Q: The target is a bacterial DUF4357 domain-containing protein: MLQEFIGNARLLVNTLGYKSFDTLEESSVGQQDEPTCFFIKTAKGADARGLVVADGFAVLKGSAIAASVVPSMAKSLSRLRDSLFEKGIVDAEFHFVKDHIFTSPSLAASVVLGRNANGRAVWKTAGNRALRDVEEDGLA

The starting design is a 63-residue minibinder: MSYLELLQMIFKAFDNDKNYEEKAKEVERAIKEFMKENPDEEAEDLWSLFKQMKKMYEEENSQ

Predicted structure:
């Protein structure tokens, strides 16, 4: 009884897509400074934007993933991609319909590209600087 | 340790240049323990993935 009351209120606030999604956007957007955005763009349909966050790497709403995967892609990674479609996180046109946090930049990059990828090498700023280089410069 | 947890562990190891060698050894041990308990195609998929990511990381960081 007490658990249900407290749990429902807290879970609805914390797990409802509109609240969590809106909170993330309002916490990180709408002020003057934008965080550094990283990009992957390929001729094969990947066109993604991402941010480093505390829990990993967020791929932003509207980002496109490659429509096909390479034959050598791990089955586990292919299953992860499929689950994003099943959960409605990525739509039938291969776009993220909401921001999604991956546990690491390499996992995010591999999902986006449809192949194994080193995220710290392939995620790049608008100035074509790899994530690895930005993190090394920023750590002074 | 679950299959998904190992998948995530593999990718996180290759996002850490400072501790790469120690993290890669930890992942290798974890996959080998998983394969001992779960000798199946999914375990071999994780091992193959680890080897591919390791090779990719080392080639990109060594030029």
């Amino acid at each position: 009884m007490l658990q249900e009351f407290i749990g429902n209120a807290r879970l609805l606030v914390n797990t409802l897509g509109y609240k969590s999604f809106d909170t993330l956007e309002e916490s990180s957007v709408g002020q003057q400074d934008e965080p550094t955005c990283f990009f992957i763009k390929t001729a094969k349909g990947a066109d993604a934007r991402g941010l480093v966050v505390a829990d990993g790497f967020a791929v932003l709403k509207g980002s496109a993933i490659a429509a096909s995967v390479v034959p050598s892609m791990a089955k586990s990674l292919s299953r992860l991609r499929d689950s994003l479609f099943e959960k409605g996180i990525v739509d039938a046109e291969f776009h993220f319909v909401k921001d999604h946090i991956f546990t690491s930049p390499s996992l995010a990059a591999s999902v986006v590209l449809g192949r194994n990828a080193n995220g710290r090498a392939v995620w790049k700023t608008a100035g074509n600087r790899a994530l690895r280089d930005v993190e090394e410069d920023g750590l002074a | 340790m679950s299959y998904l947890e190992l998948l995530q562990m593999i990718f996180k190891a290759f996002d850490n240049d400072k501790n790469y060698e120690e993290k890669a050894k930890e992942v290798e041990r974890a996959i080998k323990e998983f394969m001992k308990e779960n000798p199946d195609e999914e375990a071999e998929d994780l091992w193959s993935l680890f080897k591919q990511m390791k090779k990719m990381y080392e080639e990109e960081n060594s030029q």

What is the site like?

A: It includes helical target residues such as Ser76, Leu77, Arg79, Leu107 and Arg120, and loop residues such as Thr103, Ser104 and Asn116 to Asn118. The starting binder cannot be placed reliably on the target. All structures and binding changes here are computed, and none is confirmed by measurement.

Q: The first round makes p.Gln52Thr and p.Met53Arg in the binder's third helix, where no contacts can yet be assigned. Is this variant worth pursuing for binding?

A: No, it is predicted to bind worse. Its placement is also uncertain, so contacts offer no explanation.

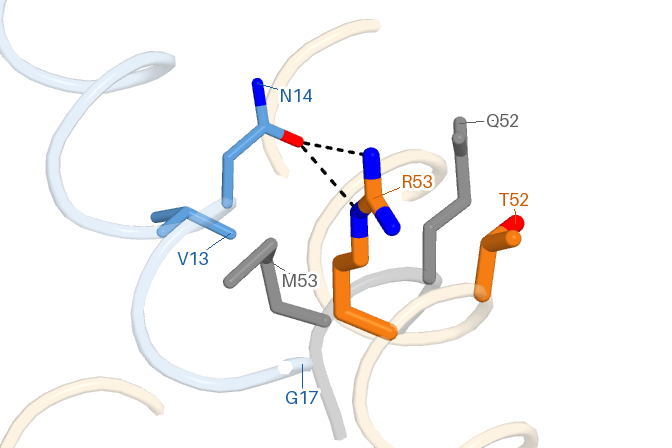
Mutations p.Gln52Thr and p.Met53Arg near target Val13, Asn14 and Gly17, with the old binder overlaid on the new pose, old side chains gray, new ones orange and target residues blue. These views use one predicted model apiece and draw its polar contacts as dashes; only those that persist from model to model count as bonds in the text.

Q: Do p.Asp15Asn in a binder loop and p.Glu42Asp in the third helix, again without known partners, improve recognition of the target?

A: No, predicted recognition worsens. One removes a charge and the other shortens an acid, but without a reliable pose neither can be blamed.

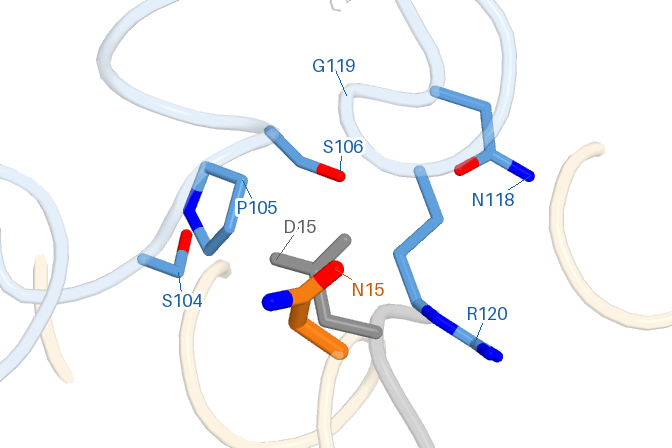
Mutation p.Asp15Asn near target Ser106, Asn118 and Arg120.

Q: I'm considering ordering p.Asp17Pro, at another loop position with no assignable contacts. Does it bind better or worse than the starting design?

A: Far better, by prediction, and it becomes the current lead. The binder now has a defined pose, with Pro17 against target Arg120. Proline restricts the backbone, so it may hold the loop in a shape that fits.

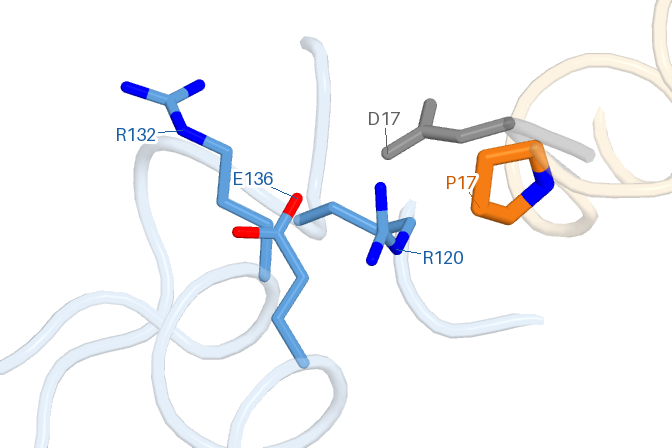
Mutation p.Asp17Pro near target Arg120, Arg132 and Glu136.

Q: Binder Leu7, in the first helix, nestles among target Ser76, Leu77, Leu80 and Leu107, while Glu41, in the third, forms a salt bridge with target Lys75. Is p.Leu7His with p.Glu41Leu worth pursuing?

A: No, predicted binding is far worse, and the pose becomes uncertain. Putting a polar ring in a hydrophobic patch and removing a charge pair could both contribute.

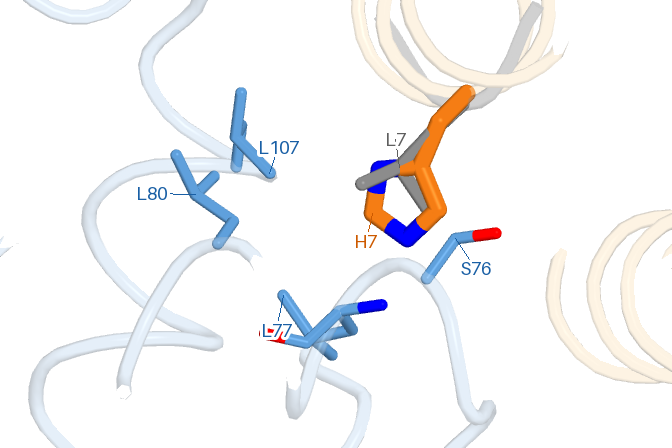
Mutation p.Leu7His, overlaid on the earlier pose, near target Leu77, Leu80 and Leu107.

Q: Binder Glu22, in the second helix, has no lasting target contact. Does p.Glu22Arg improve recognition?

A: No; predicted recognition is about the same, so the lead stands. Arg22 finds no partner either, which probably explains why reversing the charge matters little, though binder Glu60 loses touch with target Asn118.

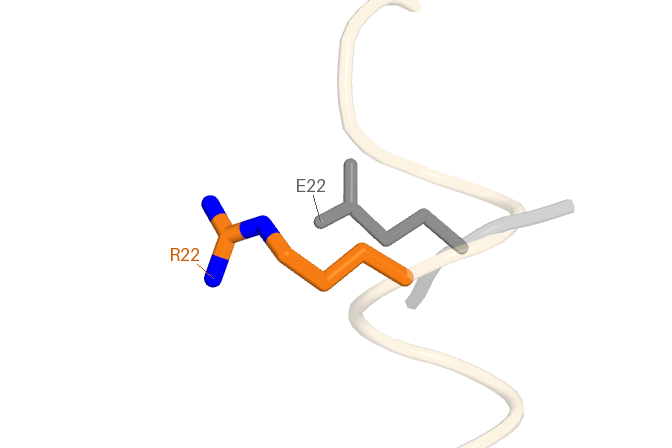
Mutation p.Glu22Arg, with no target residue close enough to draw.

Q: Binder Tyr3 grazes target Ser76 and Arg79, and Leu7 sits against the target's leucines. If I order p.Tyr3Asn with p.Leu7Pro, is binding better or worse than the current lead's?

A: Worse; predicted binding drops sharply, and no reliable pose remains. Proline probably disrupts the first helix as well as removing the leucine's contacts, though the asparagine may share responsibility.

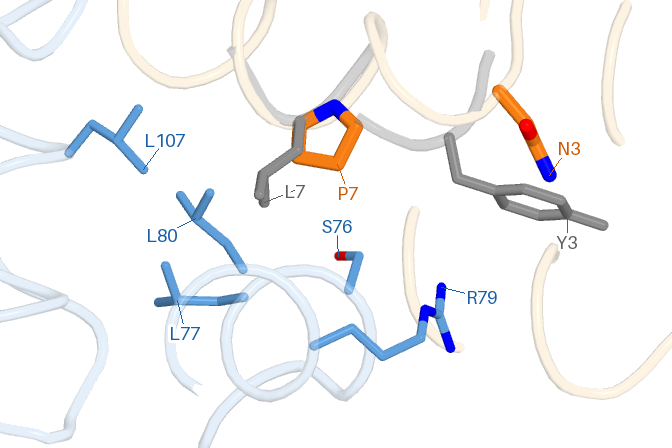
Mutations p.Tyr3Asn and p.Leu7Pro near target Ser76, Leu77, Arg79 and Leu107.

Q: Binder Lys12, in the first helix, brushes target Thr103 and Ser104. Is p.Lys12Gln worth pursuing?

A: Not for binding, which is predicted to be about unchanged. Gln12 rests against target Thr103, suggesting that a long polar side chain serves here with or without a charge.

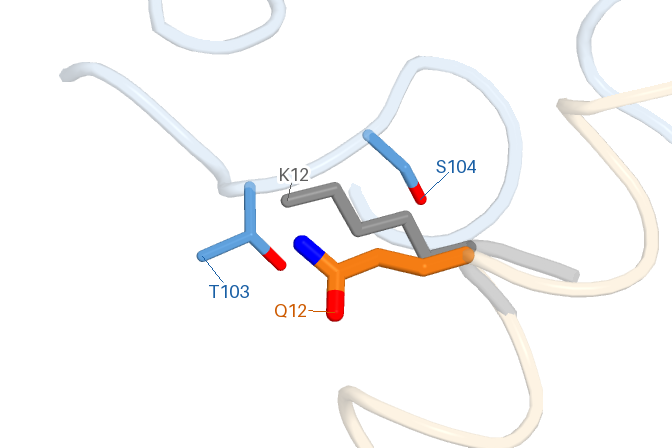
Mutation p.Lys12Gln near target Thr103 and Ser104.

Q: Binder Glu42 touches target Lys75, hydrogen-bonds to Ser76 and forms a salt bridge with Arg79. Does p.Glu42Phe improve recognition?

A: No, modelled recognition worsens. Phe42 lies against target Lys75 and Arg79 but cannot make either polar bond, which may be the cost. Elsewhere, binder Phe11 and Asp45 gain contacts, while Leu4 leaves target Leu80.

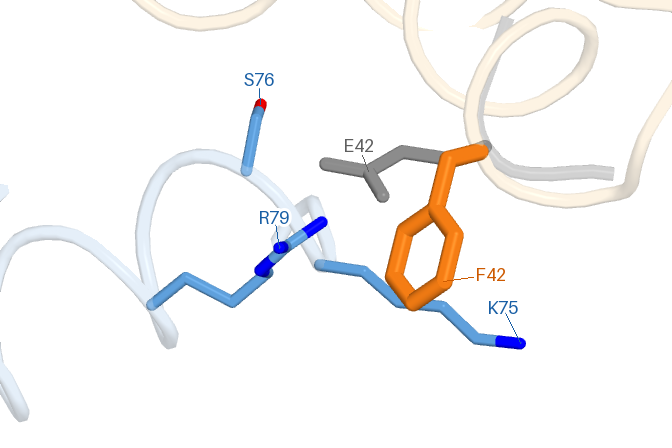
Mutation p.Glu42Phe near target Lys75, Ser76 and Arg79.

Q: In the binder's first helix, Gln8 touches target Thr103, and Phe11 meets target Ser106, Leu107 and Ser110. Should I expect better or worse binding if I order p.Gln8Glu with p.Phe11Met?

A: Better; predicted binding improves, and both mutations join the lead. Glu8 stays on target Thr103, while Met11 trades target Ser110 for Leu77. Binder Asp45 gains hydrogen bonds to the backbone of target Lys75 and Ser76, although binder Asp15 and Leu4 lose contacts. Flexible methionine may fit the leucine patch better, but neither mutation is tested alone.

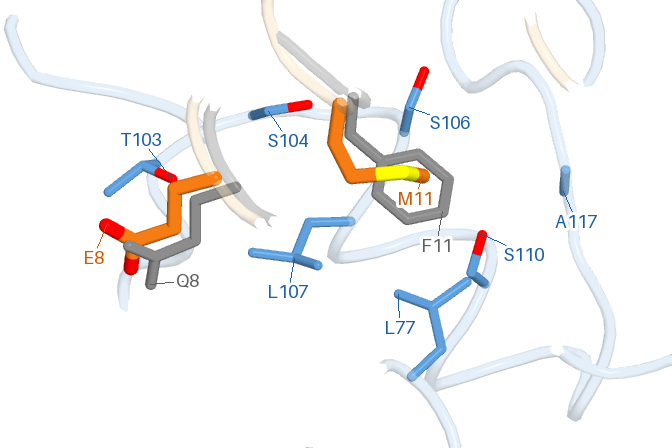
Mutations p.Gln8Glu and p.Phe11Met near target Leu77, Thr103, Ser106 and Leu107.

Q: In this lead, binder Glu42 only skims target Arg79. Is p.Glu42Gln worth pursuing?

A: Yes, it is predicted to bind better, and it is carried forward. Gln42 also just skims that arginine, while binder Met53 gains contact with target Ala117. The local contacts don't explain the gain, but the position evidently needs no negative charge in this lead.

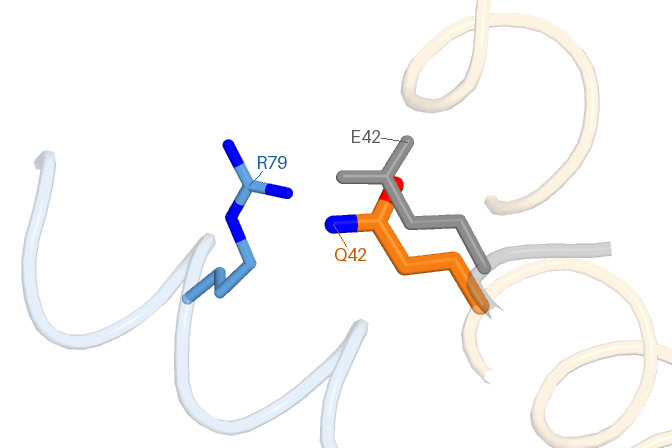
Mutation p.Glu42Gln near target Arg79.

Q: Binder Phe14, in the loop, lightly touches target Arg120, and Glu60, in the third helix, hydrogen-bonds to target Asn118. Does p.Phe14Lys with p.Glu60Leu improve recognition?

A: No, predicted recognition is much worse, and the pose is no longer dependable. Lysine may be repelled by the arginine, and leucine's side chain cannot hydrogen-bond; their effects can't be separated.

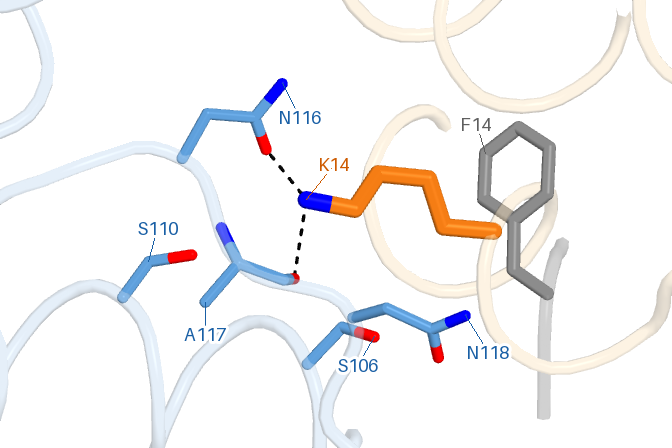
Mutation p.Phe14Lys near target Ser106, Asn116 and Asn118.

Q: Binder Trp47, in the third helix, makes no persistent target contact. Would an order of p.Trp47Leu bind better or worse than the current lead?

A: Worse; predicted binding drops. Leu47 makes no steady contact either, so the interface doesn't account for it. The larger ring may support the binder's own fold.

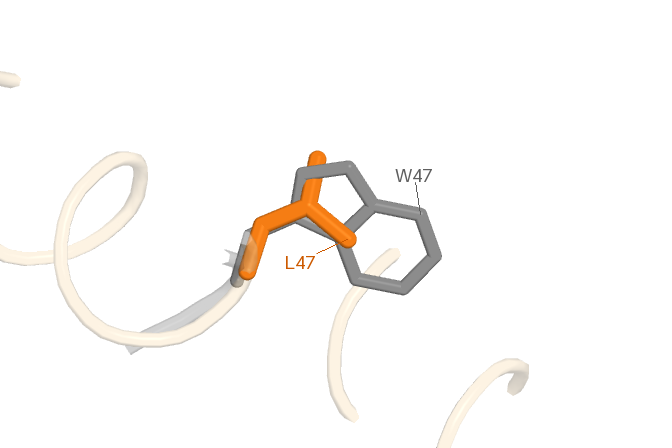
Mutation p.Trp47Leu, with no target residue within drawing range.

Q: Binder Lys12 now lies against target Thr103 and Ser104, and Phe14 still grazes target Arg120. Is p.Lys12Gln with p.Phe14Ala worth pursuing?

A: Not for binding; the prediction is about level, so neither is kept. Gln12 hydrogen-bonds to the backbone of target Thr103, and Ala14 brushes target Ser106 and Arg120. Binder Tyr3 and Asp15 gain hydrogen bonds while Glu60 loses its bond. The aromatic ring at position 14 seems dispensable.

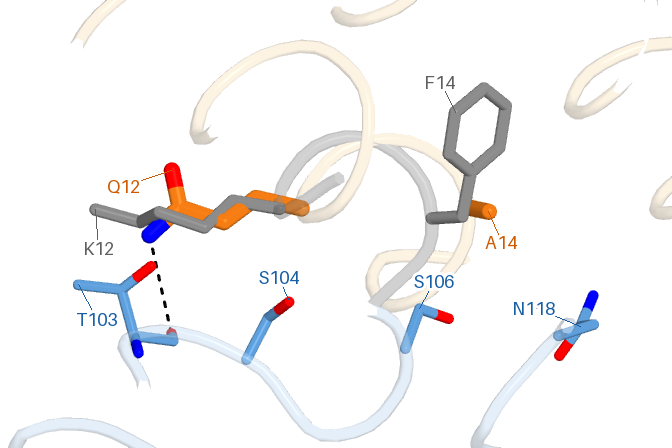
Mutations p.Lys12Gln and p.Phe14Ala near target Thr103, Ser104 and Ser106.

Q: Binder Leu7 occupies the target's leucine patch, and Leu46, in the third helix, rests on target Ser76. Does p.Leu7His with p.Leu46Ser improve recognition?

A: No, computed recognition worsens greatly. His7 hydrogen-bonds to target Ser76 but abandons the leucines, and Ser46 has no stable contact. Binder Asp45 also loses its bonds to that target serine. New contacts elsewhere apparently cannot replace the lost hydrophobic packing, though either mutation could be responsible.

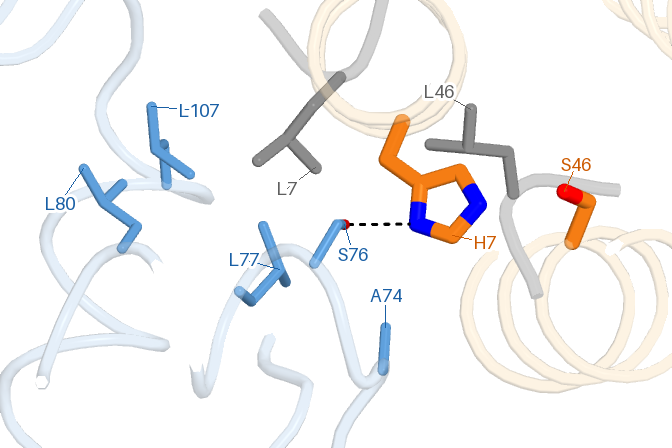
Mutations p.Leu7His and p.Leu46Ser near target Ser76, Leu77, Leu80 and Leu107.

Q: Binder Tyr3 has no consistent contact in this lead, and Phe14 just reaches target Arg120. I'm weighing an order of p.Tyr3Glu with p.Phe14Asp. Better or worse?

A: Better; modelled binding improves, making this the current lead. Glu3 touches target Ser76 and forms a salt bridge with Arg79, while Asp14 skims target Ser106, Asn118 and Arg120. Binder Glu60 swaps target Asn118 for a salt bridge with Arg132. Acids plausibly suit this arginine-rich surface, but the credit belongs to the pair.

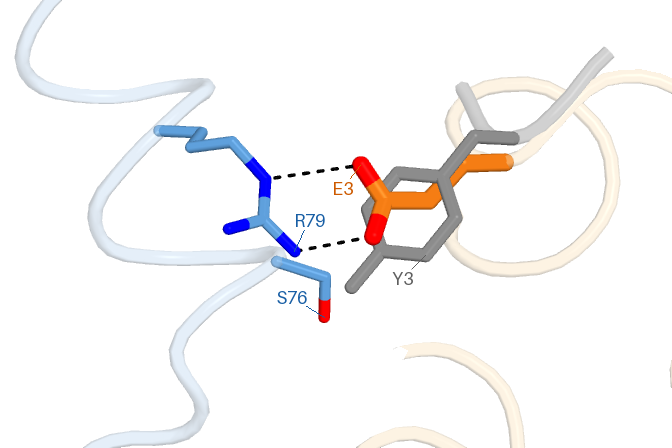
Mutation p.Tyr3Glu near target Ser76 and Arg79.

Q: Binder Leu46 now has only glancing contact with target Ser76. Is p.Leu46Asn worth pursuing?

A: No, it is predicted to bind far worse, and its placement becomes unreliable. Such a light contact hardly explains that. Since the variant with serine here also fares badly, leucine may stabilize the binder's helices.

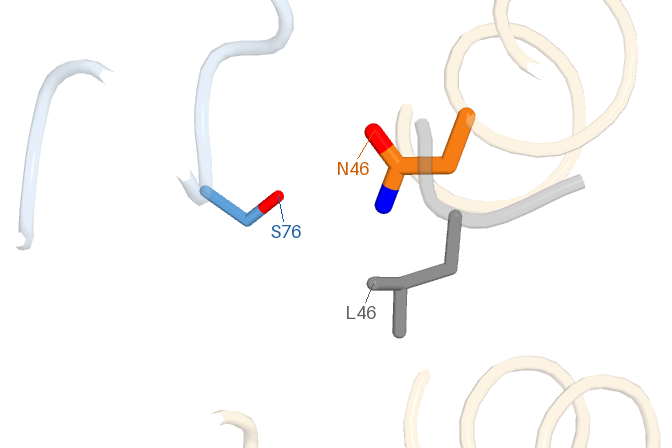
Mutation p.Leu46Asn, overlaid on the earlier pose, near target Ser76.

Q: Binder Lys12 still lies against target Thr103 and Ser104. Does p.Lys12Gln improve recognition in this lead?

A: No; predicted recognition is essentially unaffected, and lysine stays. Gln12 keeps both contacts and adds a hydrogen bond to the backbone of target Thr103, perhaps merely replacing one with water.

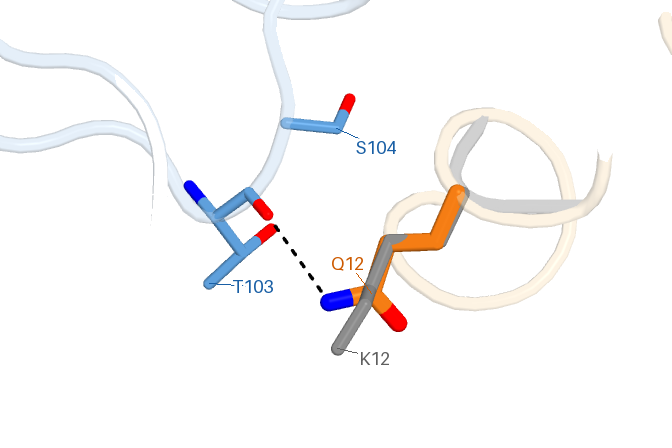
Mutation p.Lys12Gln beside target Thr103 and Ser104.

Q: Which design is best overall?

A: The one carrying p.Tyr3Glu, p.Gln8Glu, p.Phe11Met, p.Phe14Asp, p.Asp17Pro and p.Glu42Gln. It has a confidently modelled interface and is predicted to bind far better than the start. Its sequence is: MSELELLEMIMKADDNPKNYEEKAKEVERAIKEFMKENPDEQAEDLWSLFKQMKKMYEEENSQ

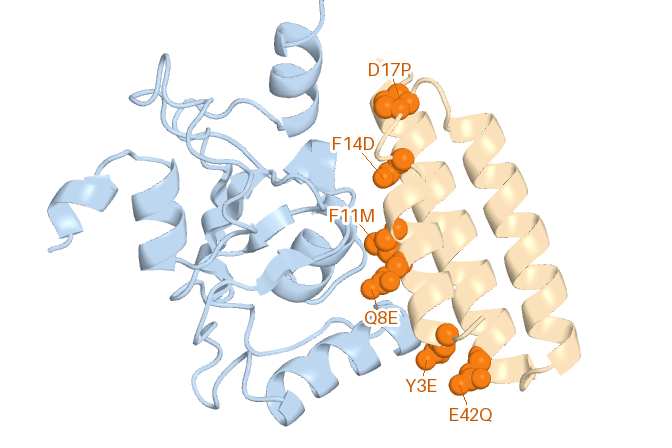
The final complex, with the target pale blue, the binder pale orange and the changed side chains as orange spheres.

Q: What does this target want from a binder?

A: The predictions favor hydrophobic side chains at binder positions 7, 11 and 49 against the patch around target Leu77 and Leu107, and proline at 17 beside target Arg120. They favor acids at binder positions 3 and 60, facing target Arg79 and Arg132, and accommodate one at 14.

In the model, binder Asp45 hydrogen-bonds to target Lys75 and Ser76, while binder Gln52, Met53 and Met56 cover the target's Asn116 to Asn118 loop. Those roles rest mainly on the structure rather than on isolated mutations. On the binder, glutamine suits position 42, and lysine or glutamine serves at 12.

The predictions argue against phenylalanine at 42 and, from paired mutations only, histidine or proline at 7 and lysine at 14. They also favor keeping binder Leu46 and Trp47, even though these have little or no contact with the target.